Student: The target is a DUF5666 domain-containing protein from Alcaligenaceae, with this sequence: MRALLLALCLSVSSLWACAQPAPQAGDVITLEGRIVLKGNEPFVVAVLESGDRQWDLRGLTRQQMQDLQSRTVTVTGTVARPAGEAGGGMPAQLQVQSIR

The starting design is an 84-residue minibinder: DEELERQLERFYRRAKALYESPEFDKKMKDPEMKEAFKEFIELYEEFREEEDPEERRRLFEEVMERGEEVNRYGRYYGYPFFNQ

A model of the two together, with the target as the first chain:
Amino acid sequence: MRALLLALCLSVSSLWACAQPAPQAGDVITLEGRIVLKGNEPFVVAVLESGDRQWDLRGLTRQQMQDLQSRTVTVTGTVARPAGEAGGGMPAQLQVQSIR
Amino acid sequence: DEELERQLERFYRRAKALYESPEFDKKMKDPEMKEAFKEFIELYEEFREEEDPEERRRLFEEVMERGEEVNRYGRYYGYPFFNQ
Repeated sequence: MRALLLALCLSVSSLWACAQPAPQAGDVITLEGRIVLKGNEPFVVAVLESGDRQWDLRGLTRQQMQDLQSRTVTVTGTVARPAGEAGGGMPAQLQVQSIR
Repeated sequence: DEELERQLERFYRRAKALYESPEFDKKMKDPEMKEAFKEFIELYEEFREEEDPEERRRLFEEVMERGEEVNRYGRYYGYPFFNQ
């Protein structure tokens, strides 16, 4: 009787560790990466290159973009558009809350 | 401010010239991207004609959002003046 209950608990625990779901719209996430500026005036955008992905950053001032260009930063923000097919093939987009 | 509006007008002229060019029709097969360009162009032209300050401010915000989208599409498809 006790061994069966212990096996059930272990099975449930392993399901929680299996997947790291892709960020979805509305999620608050933290990413580390290098900032590059892309685009054409007046729509120059800071792009965070994090791992294999690029994230368009929203909510930065022009001064912040100039100051942060080419630097590696840690960004916390809200996913405005997710990556890949869930974002319709368009670049992923993050609304910035803070940068360190 | 005035510099931002001048930049927006230059962007509009370039986006419209591209949208109306034969090269755009040959290269761009995505109907969603074509519609985005058309919507931005029409919205900017409405903004330009709007005289009510509050409605003009509202339209300006929409124009900026649509223009950002158009710029991302241009960047994505590699049109030169969208990637400086």

Where do they meet?

Tutor: Binding is judged from modelled interfaces, so both structures and outcomes are computed rather than measured. The binder's first and fourth helices and its tail surround a target loop running from G39 to V44. Nearby, the target's strands present K38, V45, V47 and D56, and another loop presents M90.

Student: Round 1 is M64V+G67N, in helix 4. M64 rests against target F43, and G67 grazes it. What happens?

Tutor: The variant is predicted to bind worse, so the starting design remains the parent sequence, on which changes are made. No reliable pose emerges. Asparagine may crowd the target's ring, but the two effects can't be separated.

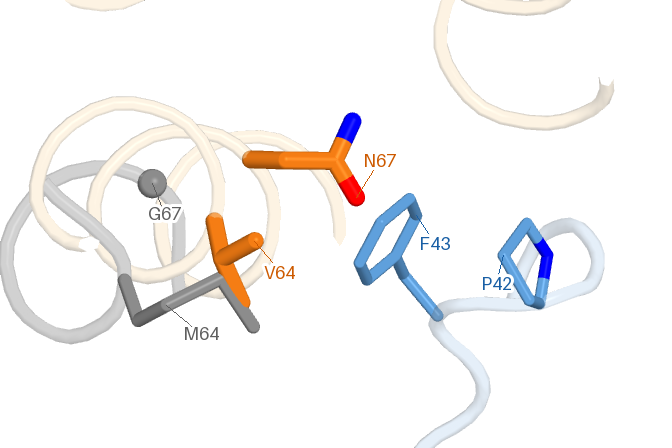
M64V+G67N beside target P42 and F43, with old side chains gray, new ones orange and target residues blue. In every panel, a dashed line is a polar contact in that particular model; the text counts only contacts that most of the models share.

Student: Round 2 changes only that methionine against target F43. How does M64S fare?

Tutor: Predicted binding is worse, with no dependable pose. This parent sequence may need methionine's nonpolar reach to hold the loop.

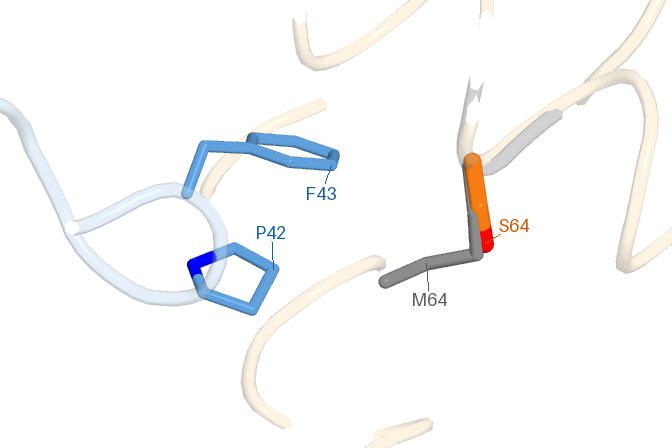
M64S laid onto the earlier design's pose, near target P42 and F43.

Student: Round 3 is Q84T, at the tail's end, where glutamine hydrogen-bonds to target N40.

Tutor: It is predicted to bind about as well, and isn't kept. Threonine also bonds to N40, so either polar side chain seems to serve.

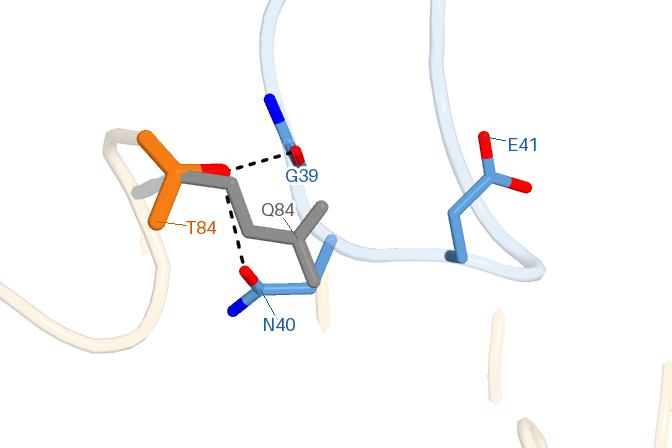
Q84T with target G39, N40 and E41.

Student: What about Q7I+F82Y in round 4? Q7, in helix 1, lies against target E41 and P42, while the tail's F82 brushes target G39 and N40.

Tutor: The pair is predicted to bind worse. Its placement is uncertain, so contacts can't tell us which change is responsible.

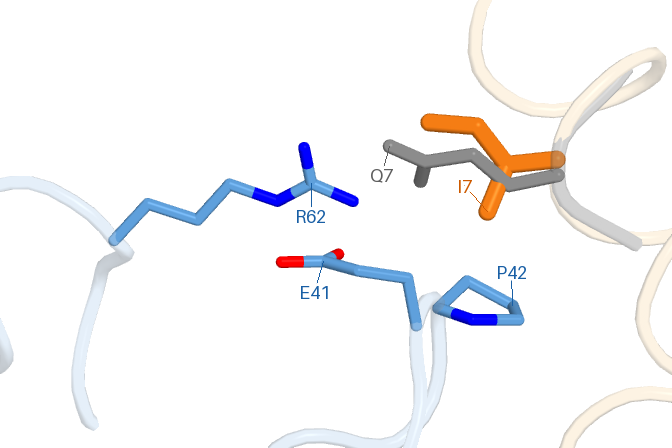
Q7I laid onto the earlier design's pose, with target E41, P42 and R62.

Student: Round 5 is A15V+R75F. A15, in helix 1, has no consistent target contact. R75, in helix 4, leans on target K38 and forms a salt bridge with target D56.

Tutor: This is predicted to bind better and becomes the parent sequence. V15 still makes no lasting contact, while F75 packs against target K38, G39 and V45. Target D56 gains a salt bridge from binder R72 and a hydrogen bond from binder Y76. R72 also escapes the like charge of target R81, and binder R14 bonds to target N40. A ring plausibly suits the valine and the lysine's hydrocarbon stem, leaving the acid to its neighbors, though V15 may contribute too.

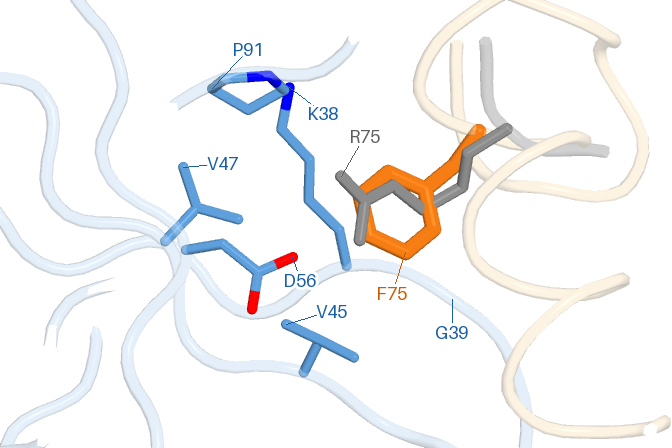
R75F among target K38, G39, V45, V47, D56 and P91.

Student: Round 6 brings L8M+F81V. L8, in helix 1, touches target F43, and the tail's F81 makes a backbone hydrogen bond to target N40.

Tutor: Modelled binding gets worse. M8 reaches target P42 as well as F43, and V81 keeps the backbone bond, but binder F75 loses target G39 and V45. Either change might shift the ring off its patch.

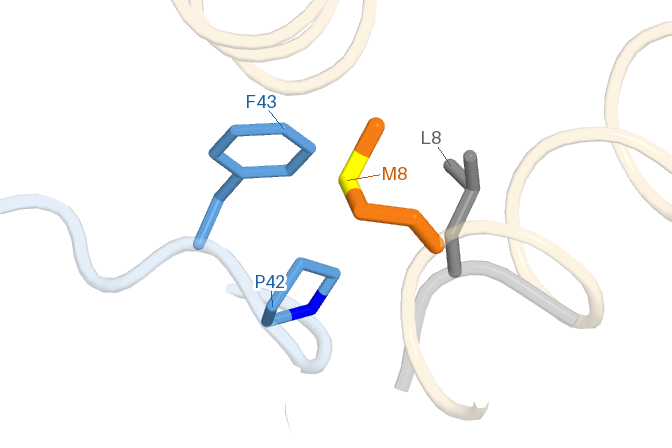
L8M beside target P42 and F43.

Student: In round 7, R72K replaces the helix 4 arginine that lies against target V45 and pairs with D56. Does it matter?

Tutor: Yes, lysine is predicted to bind worse. It keeps the salt bridge and touches target M90, but leaves V45 and sits near positive target R81. Binder Y76 also loses target D56. Arginine's broad, flat tip apparently offers more than charge.

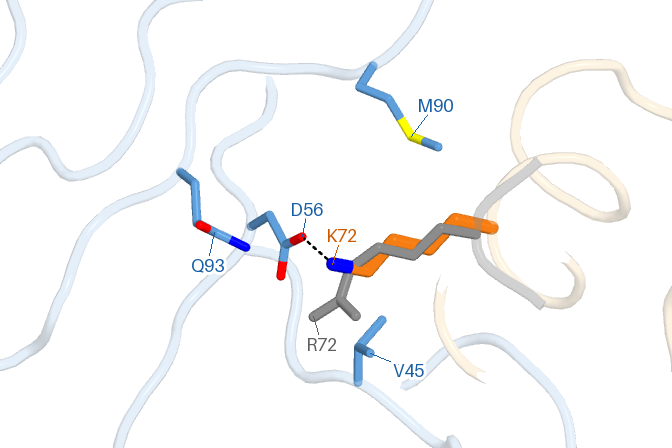
R72K with target V45, D56, M90 and Q93.

Student: Round 8 is Y77L. This helix 4 tyrosine hydrogen-bonds to the backbone of target G88.

Tutor: The prediction is worse binding. Leucine meets target M90, and binder M64 picks up target P42, but the bond is gone. The added packing may not make up for tyrosine's ring and hydroxyl.

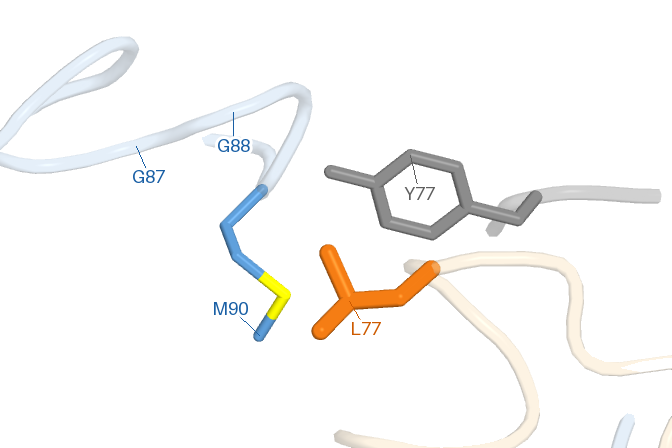
Y77L near target G87, G88 and M90.

Student: And E68I in round 9, where a helix 4 glutamate rests against target F43?

Tutor: It is predicted to bind worse. Isoleucine touches the same ring, so the contacts don't explain the loss.

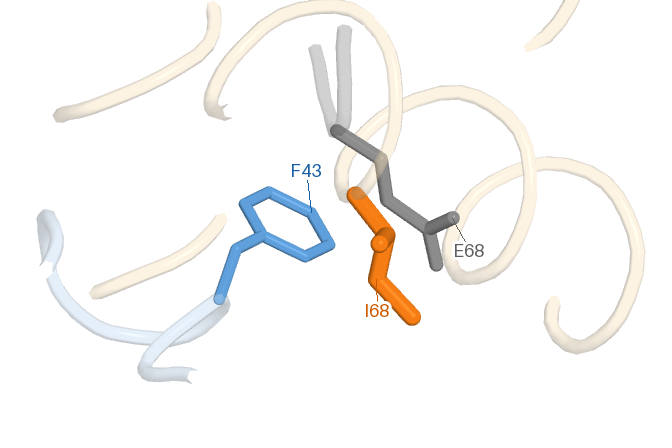
E68I beside target F43.

Student: Round 10 combines M64F+R72Y. M64 contacts target F43, and R72 has target V45 and the salt bridge to D56.

Tutor: Predicted binding is far worse, and no trustworthy pose remains. Tyrosine cannot form that salt bridge, and phenylalanine may crowd the loop, but neither change is tested alone.

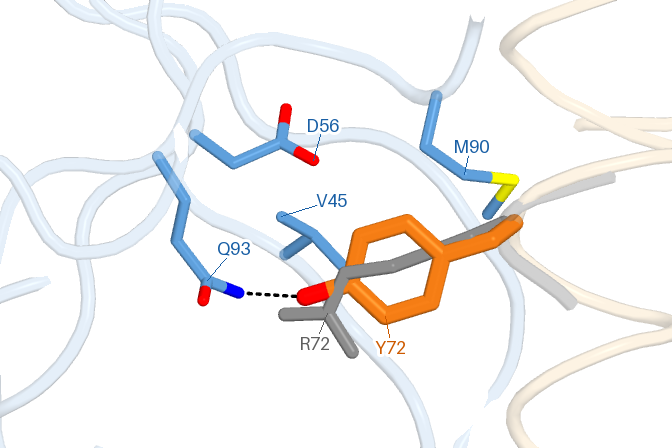
R72Y with target V45, D56, M90 and Q93.

Student: Round 11 is R14L, in helix 1, where arginine hydrogen-bonds to target N40.

Tutor: The variant is predicted to bind better and is the new parent sequence. Leucine only skims N40, so the contacts offer no clear reason. Perhaps that bond doesn't repay the cost of immobilizing a long, charged side chain.

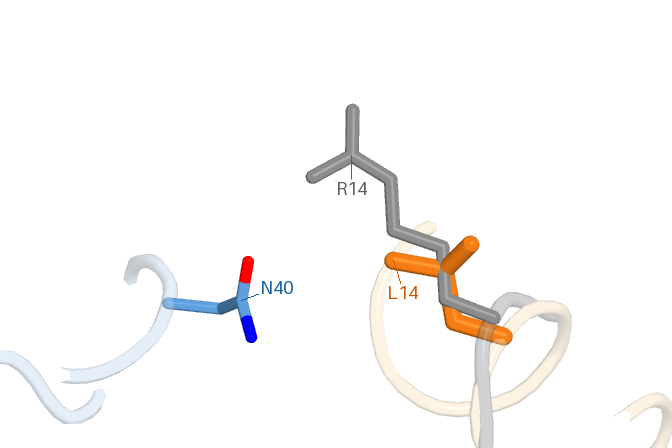
R14L beside target N40.

Student: Round 12 is F75K+Y77I. F75 covers target K38, G39 and V45, while Y77 now only grazes target G88 and M90.

Tutor: Together they are predicted to bind far worse. K75 forms a salt bridge with target D56, and I77 has no stable contact. Binder Y76 loses target D56 and M90, although binder Y73 gains M90. Lysine may both abandon the nonpolar patch and displace Y76, with I77 possibly adding to the loss.

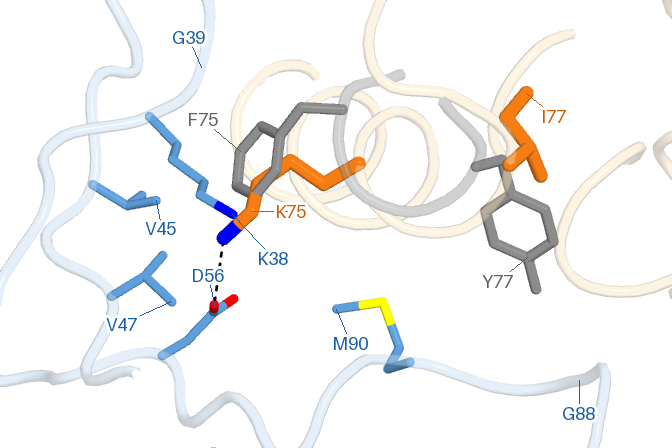
F75K+Y77I with target K38, G39, V45, V47, D56, G88 and M90.

Student: Round 13 changes just that tyrosine at the edge of target G88 and M90. What does Y77N do?

Tutor: It makes predicted binding worse. Asparagine keeps only a faint contact with G88. Since leucine also falls short, the position seems to favor a large ring over simple polarity or greasiness.

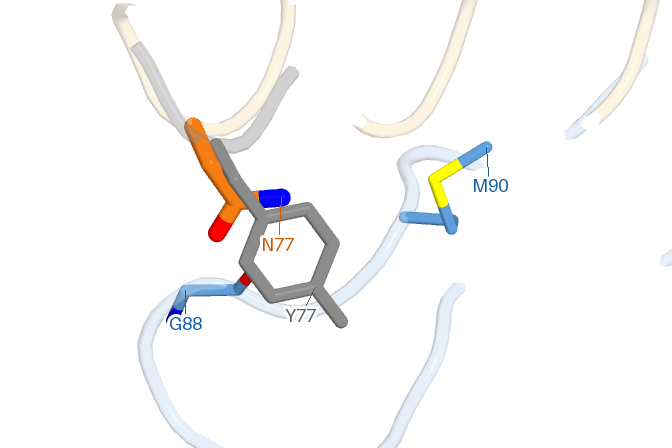
Y77N near target G88 and M90.

Student: Round 14 returns to M64S, with methionine still against target F43.

Tutor: This time it is predicted to bind better, and it joins the parent sequence. Serine hardly reaches F43, so its contacts don't explain the gain. With A15V, R75F and R14L present, the binder may be anchored well enough elsewhere to benefit from less bulk here. The same change can have opposite effects in different backgrounds.

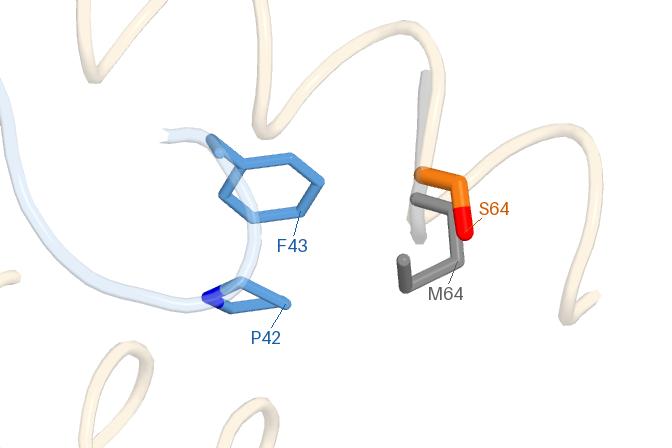
M64S beside target P42 and F43.

Student: Round 15 is Y79F, in the loop after helix 4. Y79 has no regular contact with the target.

Tutor: Better binding is predicted, and the change is carried forward. F79 has no regular contact either, and binder Y76 loses target V47. The contacts leave this unexplained, though removing the hydroxyl might help the binder's own loop settle.

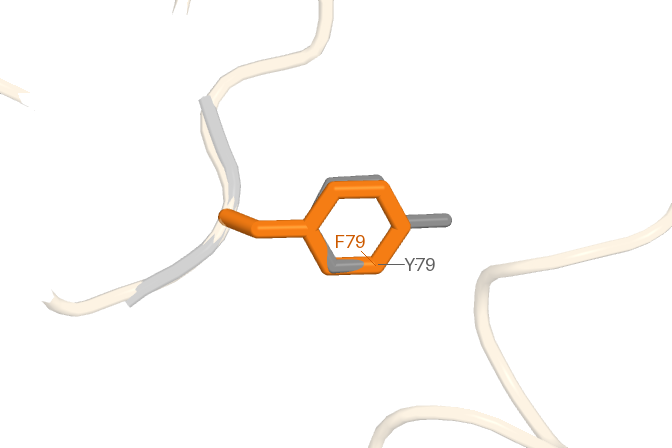
Y79F, with no target residue close enough to be drawn.

Student: What of L4F+L14V in round 16? Both are in helix 1, with L4 against target P42 and L14 skimming target N40.

Tutor: Predicted binding is essentially unchanged, and the parent sequence stays. Both contacts persist, suggesting some tolerance for nonpolar side chains of different sizes, unless the two effects cancel.

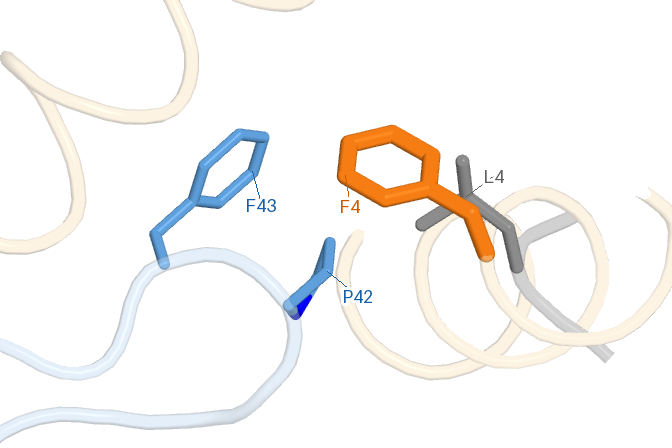
L4F near target P42 and F43.

Student: Round 17 is N71H. N71, in helix 4, sits against target G39 and F43 and hydrogen-bonds to the backbone of target N40 and F43.

Tutor: Histidine is predicted to bind far worse. It keeps the bond to N40 but loses the one to F43. Binder F11 leaves target N40, and binder R72 leaves target V45 and M90. New polar links form from binder Q7, E69 and R72 to target E41, R58 and L57, respectively, without making up the loss. Asparagine's compact amide, both donor and acceptor, probably fits the loop's backbone in a way the ring cannot.

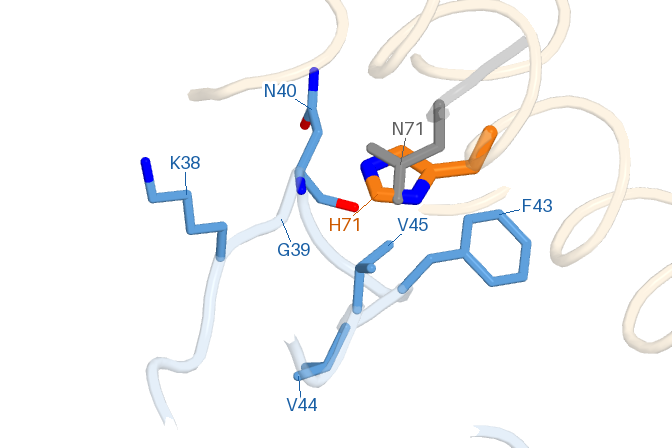
N71H among target K38, G39, N40, F43, V44 and V45.

Student: Round 18 is F75A. The ring currently spans target K38, G39, V45 and V47.

Tutor: Binding comes out worse in the prediction. Alanine only brushes K38 and G39. Binder Y76 gains target V47, binder Y77 loses target M90, and the backbone bond to target N40 passes from binder F81 to F82. This single change supports the idea that the ring's coverage matters.

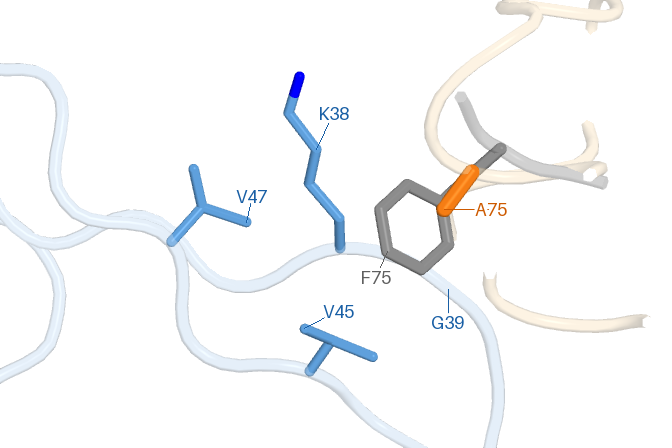
F75A with target K38, G39, V45 and V47.

Student: Round 19 is F82S, in the tail, where phenylalanine makes only glancing contact with target N40.

Tutor: It is predicted to bind far worse. Serine grazes target G39 and N40, and binder R72 loses target M90, which hardly explains so large a drop. The ring may brace the tail against the binder itself.

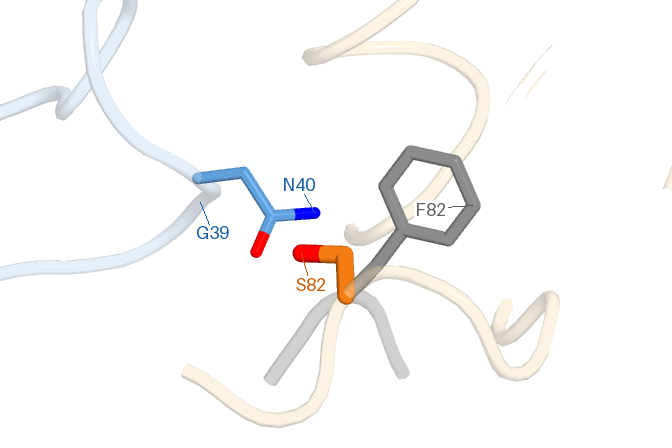
F82S near target G39 and N40.

Student: Which design comes out best overall?

Tutor: The one carrying R14L+A15V+M64S+R75F+Y79F. It has a confidently modelled interface and is predicted to bind far better than the start: DEELERQLERFYRLVKALYESPEFDKKMKDPEMKEAFKEFIELYEEFREEEDPEERRRLFEEVSERGEEVNRYGFYYGFPFFNQ

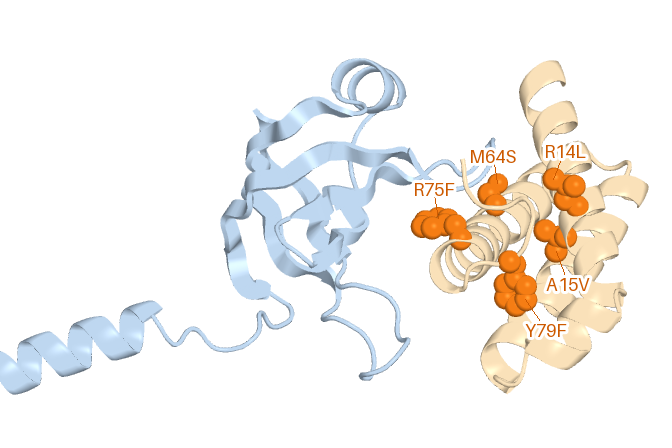
The whole final complex, with the target pale blue, the binder pale orange and side chains that differ from the start as orange spheres.

Student: So what does this target want from a binder?

Tutor: The predictions favor a close grip on the target loop from G39 to F43. Binder L4, Q7, L8, F11 and E68 pack around it, while asparagine at 71 and the backbone of F81 supply hydrogen bonds. Along helix 4, they favor phenylalanine at 75 over target K38, V45 and V47, arginine at 72 and tyrosine at 76 for target D56, and tyrosine at 77 for target G88 and M90, with binder Y73 also against M90.

At the binder's margins, they favor a nonpolar residue at 14 and phenylalanine at 79 and 82. Serine at 64 helps only in the later background. They disfavor histidine at 71, lysine at 72, isoleucine at 68, a small or probably a positive side chain at 75, and removing the ring at 77 or 82, even where it scarcely meets the target.